Side-chain replacements in a nanobody against a RelE/ParE family toxin

The starting design is a nanobody modelled against a type II toxin-antitoxin system RelE/ParE family toxin from Rhodobacterales. It sets its CDR1 and CDR3 along a helical surface of the toxin, while CDR2 reaches from that surface to a neighbouring strand and loop. Every structure and outcome described here is a computational prediction, and none is a laboratory measurement. Residues are numbered sequentially along each chain, not by an antibody scheme.

Target sequence: MKVLLTATAEECLRAIWNHDRHYSETLADGFQRDIDRFMRDMIGDNPEIGHVWHAPRGIRRLIFRKRHNIFYVVRDGSAWILFIFDGRMDINQQIAEAGLDVETLIGRPDV

Starting binder sequence: EVQLVESGGGLVQAGGSLRLSCAASGFTIRHYIMYWYRQAPGKEREWVAAIFSVGITQYADSVKGRFTISRDNSKNTVYLQMNSLKPEDTAVYYCNVFLFLRSGGFASYWGQGTQVTVSS

In CDR1, Ile33 lies against target Glu11, and Tyr35 hydrogen bonds to target Asn18. In CDR2, Phe52 covers the target's Glu11, Cys12, Ala15 and Phe85, and Ser53 hydrogen bonds to target Glu11. Binder residues Val54 to Gln58 meet the target's Phe83, Phe85, Gln94 and Leu100. In CDR3, Phe98 rests on target Trp17 and Asn18, Phe100 on target Arg14, and Phe106 on target Trp17. Each trial makes a replacement in the reference, the best design so far, which is initially the starting design.

The first trial is T57L, in CDR2, and modelling suggests that the binder loses much of its affinity. Thr57 makes a backbone hydrogen bond to target Gln94, whereas the leucine variant cannot be placed on the target with confidence. Leucine has the same backbone groups, so the contact alone does not explain the loss. Threonine's branch near the main chain may help hold the local conformation.

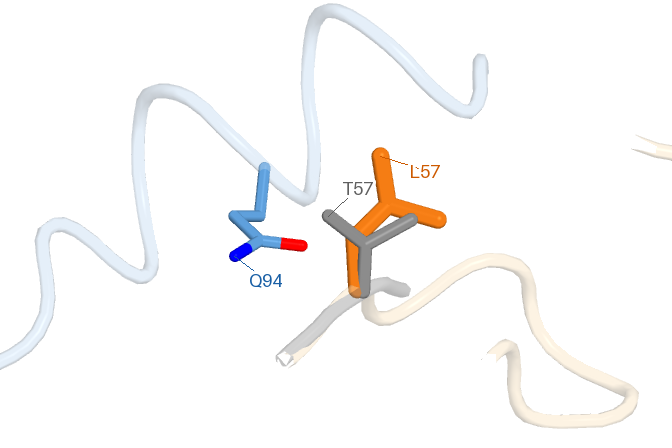
T57L near target Gln94, with the variant laid onto the earlier design's pose; in the close-ups the old side chain is gray, the new one orange and the target's residues blue. Each close-up shows one of several predicted models, with close polar atoms joined by dashes; some don't hold up in repeat predictions, and the text doesn't count them.

Against the reference, the neighbouring replacement I56L likely loses on binding. Ile56 sits on the target's strand residues Phe83 and Phe85. Leucine keeps both and also reaches target Gln94, but binder Phe52 loses contact with target Ala15. The two side chains are isomers, so shape presumably matters here as well as hydrophobicity.

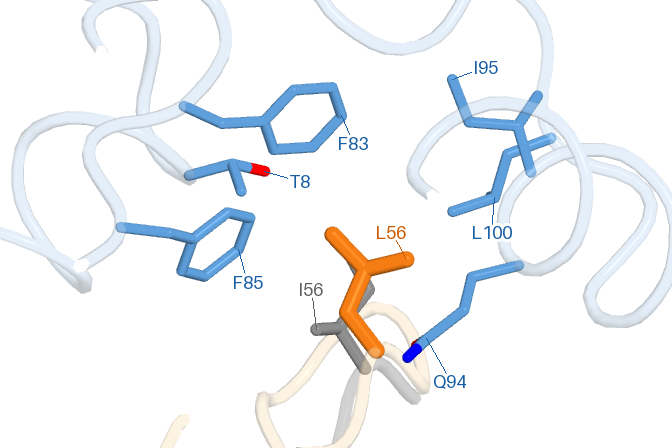
I56L among target Thr8, Phe83, Phe85, Gln94, Ile95 and Leu100.

With S53V, the predicted affinity is far lower than that of the reference. Ser53 hydrogen bonds to target Glu11 through both backbone and side chain, and no reliable binding mode emerges with valine. A hydroxyl is a natural partner for a carboxylate, whereas valine brings methyl groups that cannot donate a hydrogen bond.

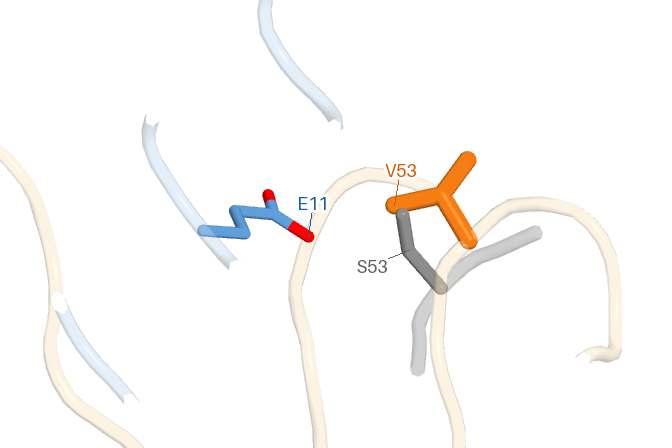
S53V beside target Glu11.

Next to the reference, the I56R variant is predicted to bind much worse. The isoleucine's contact with target Phe83 and Phe85 gives way to a complex whose arrangement is uncertain. Arginine can pair with aromatic rings, but its long, charged side chain probably fits poorly where a compact hydrocarbon sat.

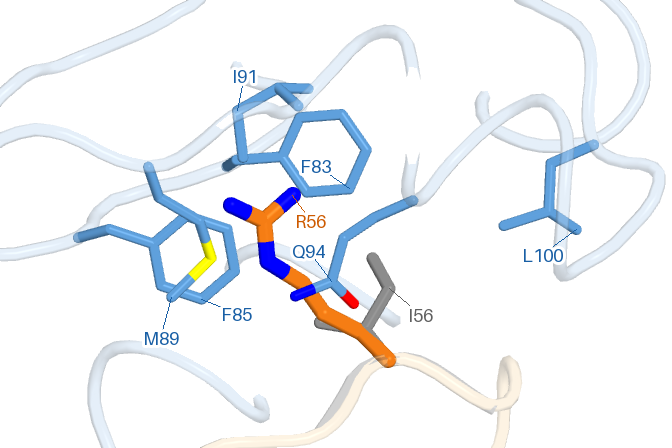
I56R, laid onto the earlier design's pose, with target Phe83, Phe85, Met89, Ile91, Gln94 and Leu100.

Modelling suggests that Y35K, in CDR1, costs the binder a large part of its affinity. Tyr35 hydrogen bonds to Asn18 on the target helix, and the lysine variant finds no convincing position. Lysine can donate hydrogen bonds too, but it is flexible and charged, and may not replace a hydroxyl held in place by a rigid ring.

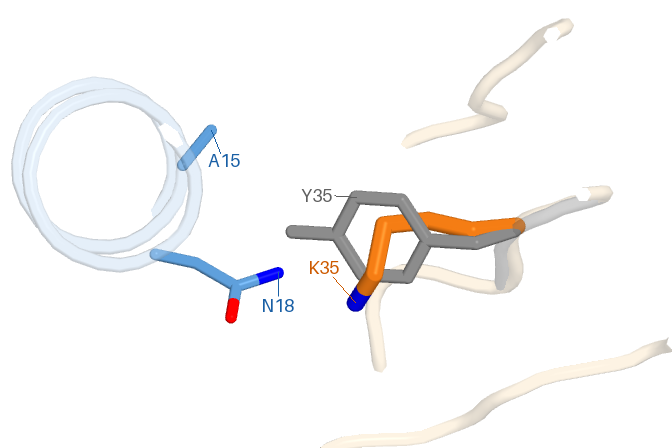
Y35K, laid onto the earlier design's pose, near target Ala15 and Asn18.

F52H likely loses to the reference by a wide margin. Binder Phe52 spans Glu11, Cys12 and Ala15 on the target helix and Phe85 on the strand; with histidine, the docking becomes unreliable. The imidazole ring is flat but smaller and more polar, and plausibly makes a poor cover for this largely nonpolar patch.

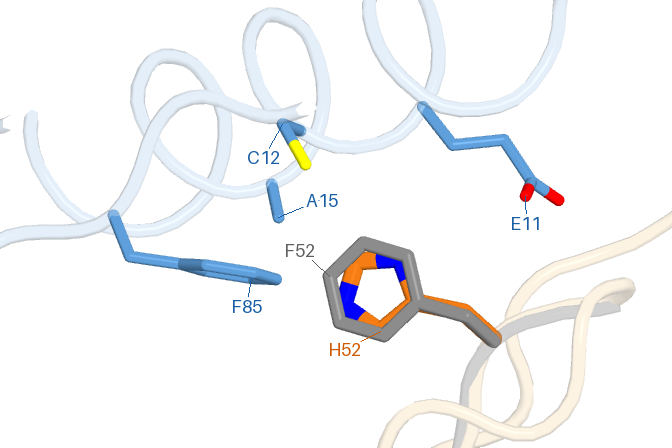
F52H, laid onto the earlier design's pose, with target Glu11, Cys12, Ala15 and Phe85.

The computed affinity of the I56Y variant is far below that of the reference. Tyrosine might seem a good partner for target Phe83 and Phe85, which the isoleucine touches, yet no well-defined complex results. As with arginine, the side chain may be too large and too polar for the site.

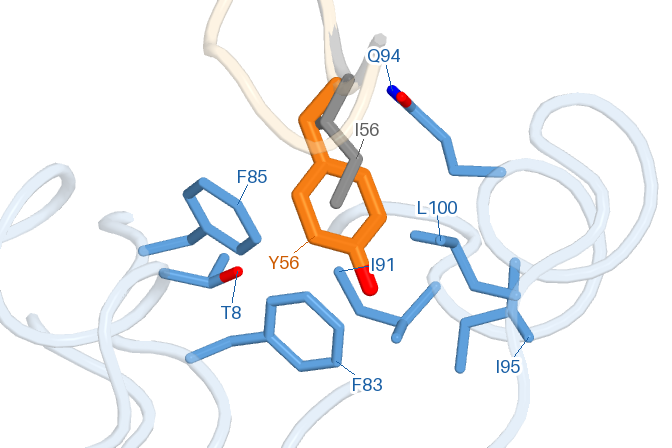
I56Y, laid onto the earlier design's pose, among target Thr8, Phe83, Phe85, Ile91, Gln94, Ile95 and Leu100.

Compared with the reference, V54Y is expected to bind much more weakly. Binder Val54 makes a hydrophobic contact with Leu100 in a target loop, and the tyrosine variant has no dependable placement. A phenol ring may need more room than this spot offers, although a single replacement cannot separate size from polarity.

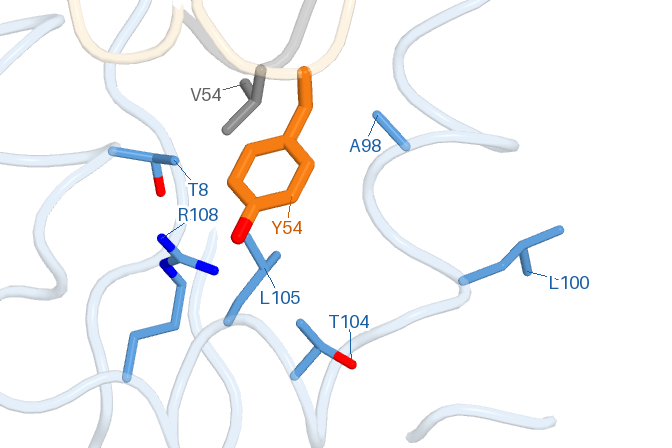
V54Y with target Thr8, Ala98, Leu100, Thr104, Leu105 and Arg108.

Upon Y35H, the modelled affinity drops steeply. The tyrosine's hydrogen bond to target Asn18 has no clear successor, because the variant's position on the target is unresolved. Histidine offers a ring and hydrogen-bonding atoms but has a shorter reach. Taken with the lysine result, this suggests that the site depends on tyrosine's particular geometry.

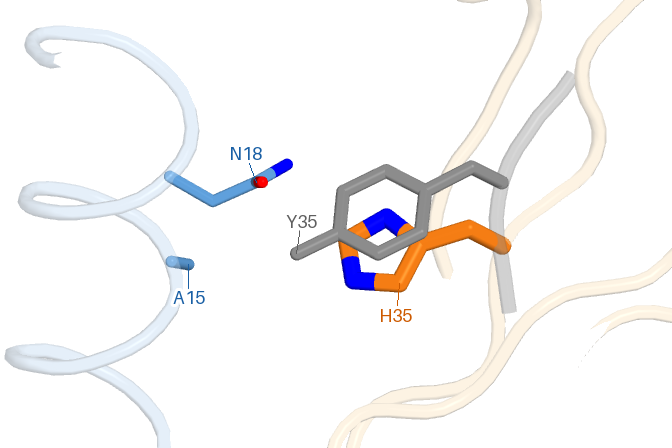
Y35H near target Ala15 and Asn18.

Against the reference, F52L likely loses heavily on binding. Where the phenylalanine covers target Glu11, Cys12, Ala15 and Phe85, leucine yields no trustworthy complex. Since leucine is fully nonpolar, polarity cannot be the whole account of this position. The breadth of the phenyl ring is probably what both leucine and histidine lack.

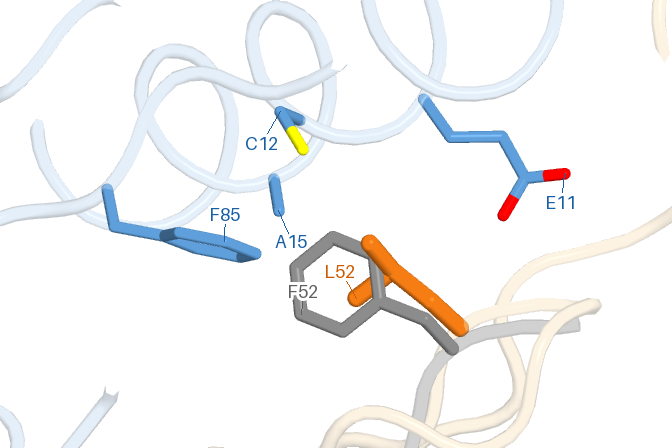
F52L with target Glu11, Cys12, Ala15 and Phe85.

With F106Y, in CDR3, the predicted affinity is higher than that of the reference. Phe106 rests on target Trp17. Tyrosine preserves that contact, also lies against target Arg21, and hydrogen bonds to target Glu25. The added hydroxyl appears to let one side chain serve both an aromatic neighbour and a carboxylate farther along the helix. This variant becomes the reference.

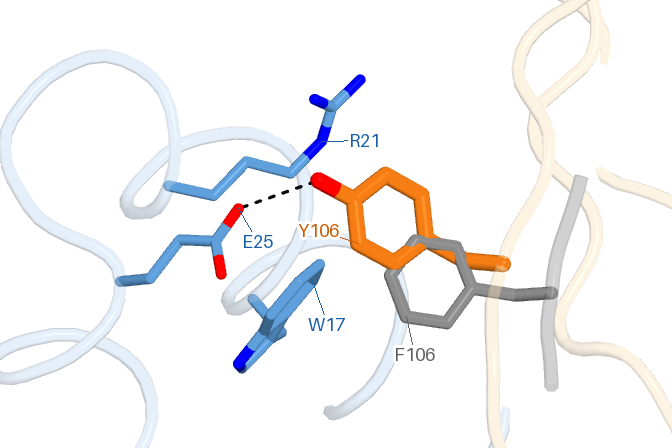
F106Y with target Trp17, Arg21 and Glu25.

Next to this new reference, I56L is predicted to bind worse, as it was before. Leucine retains the isoleucine's contacts with target Phe83 and Phe85 and adds target Gln94 and Leu100. The wider reach does not explain the loss, and shows that touching more of the target need not mean a better fit. Ile56 stays.

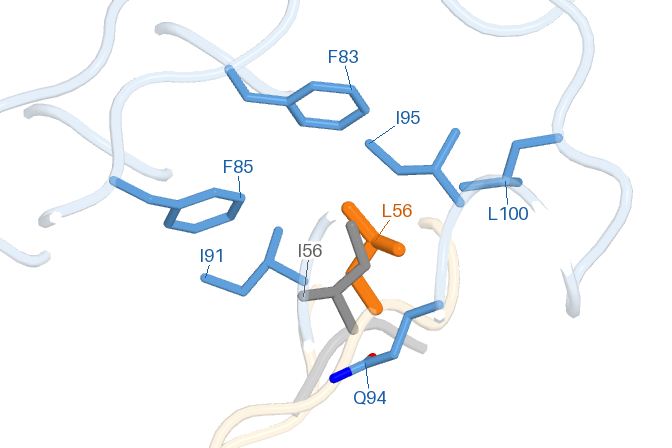
I56L in the Tyr106 design, among target Phe83, Phe85, Ile91, Gln94, Ile95 and Leu100.

Modelling suggests that S53G takes away much of the binder's affinity. Glycine keeps the backbone hydrogen bond to target Glu11 but loses the one made by the serine side chain. Valine and glycine differ greatly in bulk and both lack a hydroxyl, which points to that group as the important feature. Glycine may also loosen the loop.

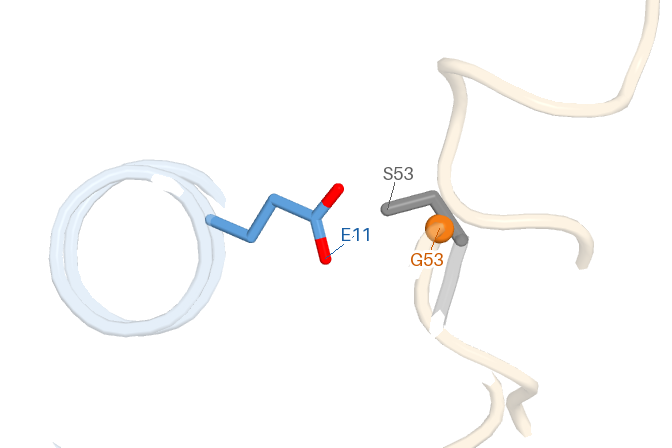
S53G beside target Glu11.

Against the reference, S108D, in CDR3, likely wins on binding. Ser108 only grazes target Arg21, whereas aspartate forms a salt bridge with it. The carboxylate supplies an opposite charge for an arginine that binder Tyr106 already adjoins, a plausible source of the gain. The reference now carries F106Y+S108D.

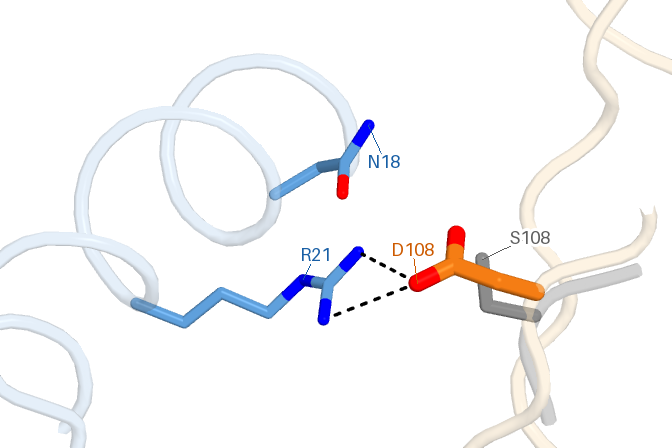
S108D near target Asn18 and Arg21.

The computed affinity of the D108N variant is far lower than that of this reference. The salt bridge disappears, and asparagine merely brushes target Asn18 and Arg21. Binder Tyr35 also loses its hydrogen bond to target Asn18, Phe100 its contact with target Trp17, and Tyr106 its close packing with target Glu25. Asparagine is nearly the size of aspartate but neutral, so the charge seems to matter, perhaps steadying nearby contacts too. Asp108 is kept.

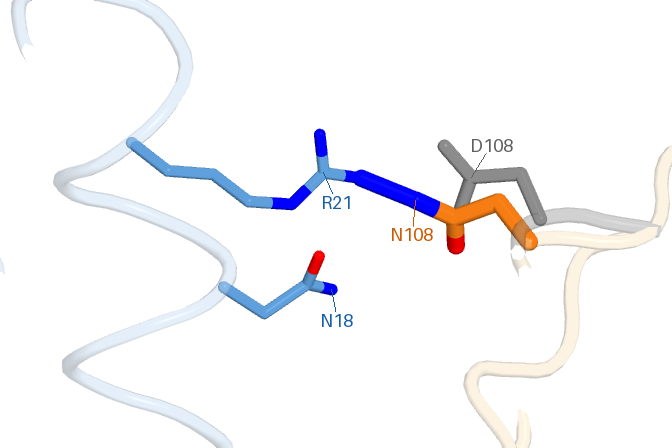
D108N near target Asn18 and Arg21.

Relative to the reference, the F52V variant is predicted to bind far worse. The phenylalanine's contacts with target Glu11, Cys12, Ala15 and Phe85 are replaced by no settled arrangement. Valine is smaller still than leucine or histidine, consistent with the idea that a full phenyl ring is needed to span helix and strand.

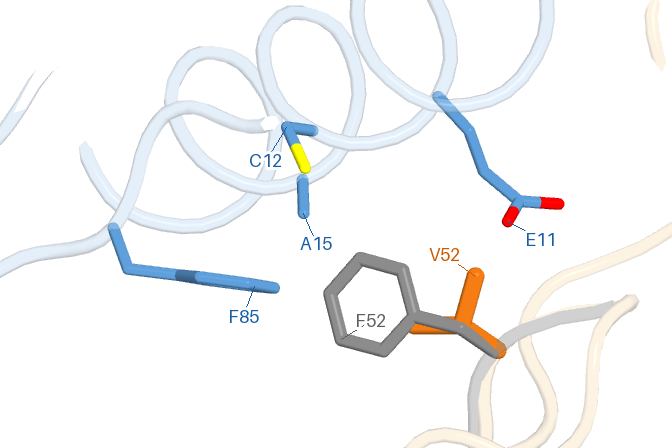
F52V, laid onto the earlier design's pose, with target Glu11, Cys12, Ala15 and Phe85.

Upon I56V, the binder roughly retains its modelled affinity. In the current reference, Ile56 touches target Phe83, Phe85, Gln94 and Leu100. Valine keeps all but Leu100, and binder Gln58 gains a contact with target Met89. Unlike leucine, arginine and tyrosine, valine shares isoleucine's branch at the beta carbon, which may be why it is tolerated. With no clear gain, the reference is unchanged.

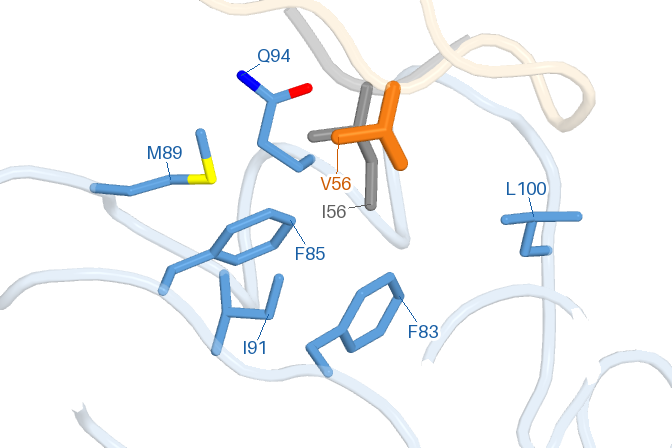
I56V among target Phe83, Phe85, Met89, Ile91, Gln94 and Leu100.

The best design overall is therefore F106Y+S108D. It is predicted to bind far better than the starting design, although its modelled interface is only moderately confident.

Final binder sequence: EVQLVESGGGLVQAGGSLRLSCAASGFTIRHYIMYWYRQAPGKEREWVAAIFSVGITQYADSVKGRFTISRDNSKNTVYLQMNSLKPEDTAVYYCNVFLFLRSGGYADYWGQGTQVTVSS

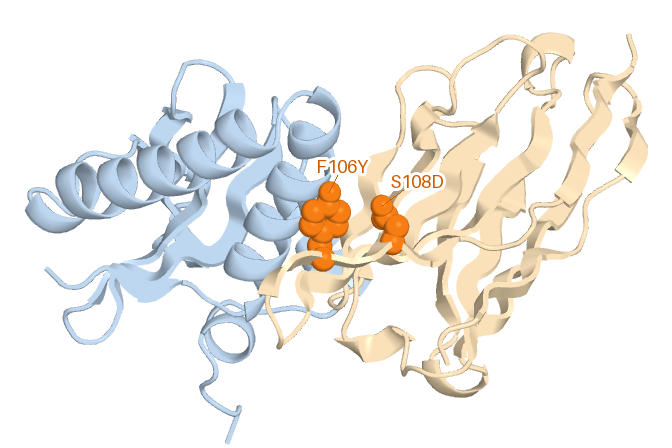
The whole final complex, with the target pale blue, the binder pale orange and the side chains that differ from the start as orange spheres.

The predictions favor a binder that fits closely where the target's helix and strand meet and complements the charges farther along the helix. In CDR2, this means phenylalanine at position 52 over target Glu11, Cys12, Ala15 and Phe85, and a serine hydroxyl at 53 for target Glu11. Position 56 favors a compact, beta-branched hydrophobic residue, isoleucine or valine, against target Phe83 and Phe85. Valine at 54 and threonine at 57 are preferred to the one larger alternative tried at each. In CDR1, tyrosine at 35 is the favored partner for target Asn18. In CDR3, tyrosine at 106 joins target Trp17 to Glu25, and aspartate at 108 pairs with target Arg21. Binder Ile33, Gln58, Phe98 and Phe100 also make contact but are untested.

The modelled results argue against smaller side chains at binder position 52, removal of the hydroxyl at 53, and lysine or histidine at 35. They also disfavor leucine or bulky polar residues at 56, tyrosine at 54, leucine at 57, and a neutral side chain at 108 opposite the target's arginine.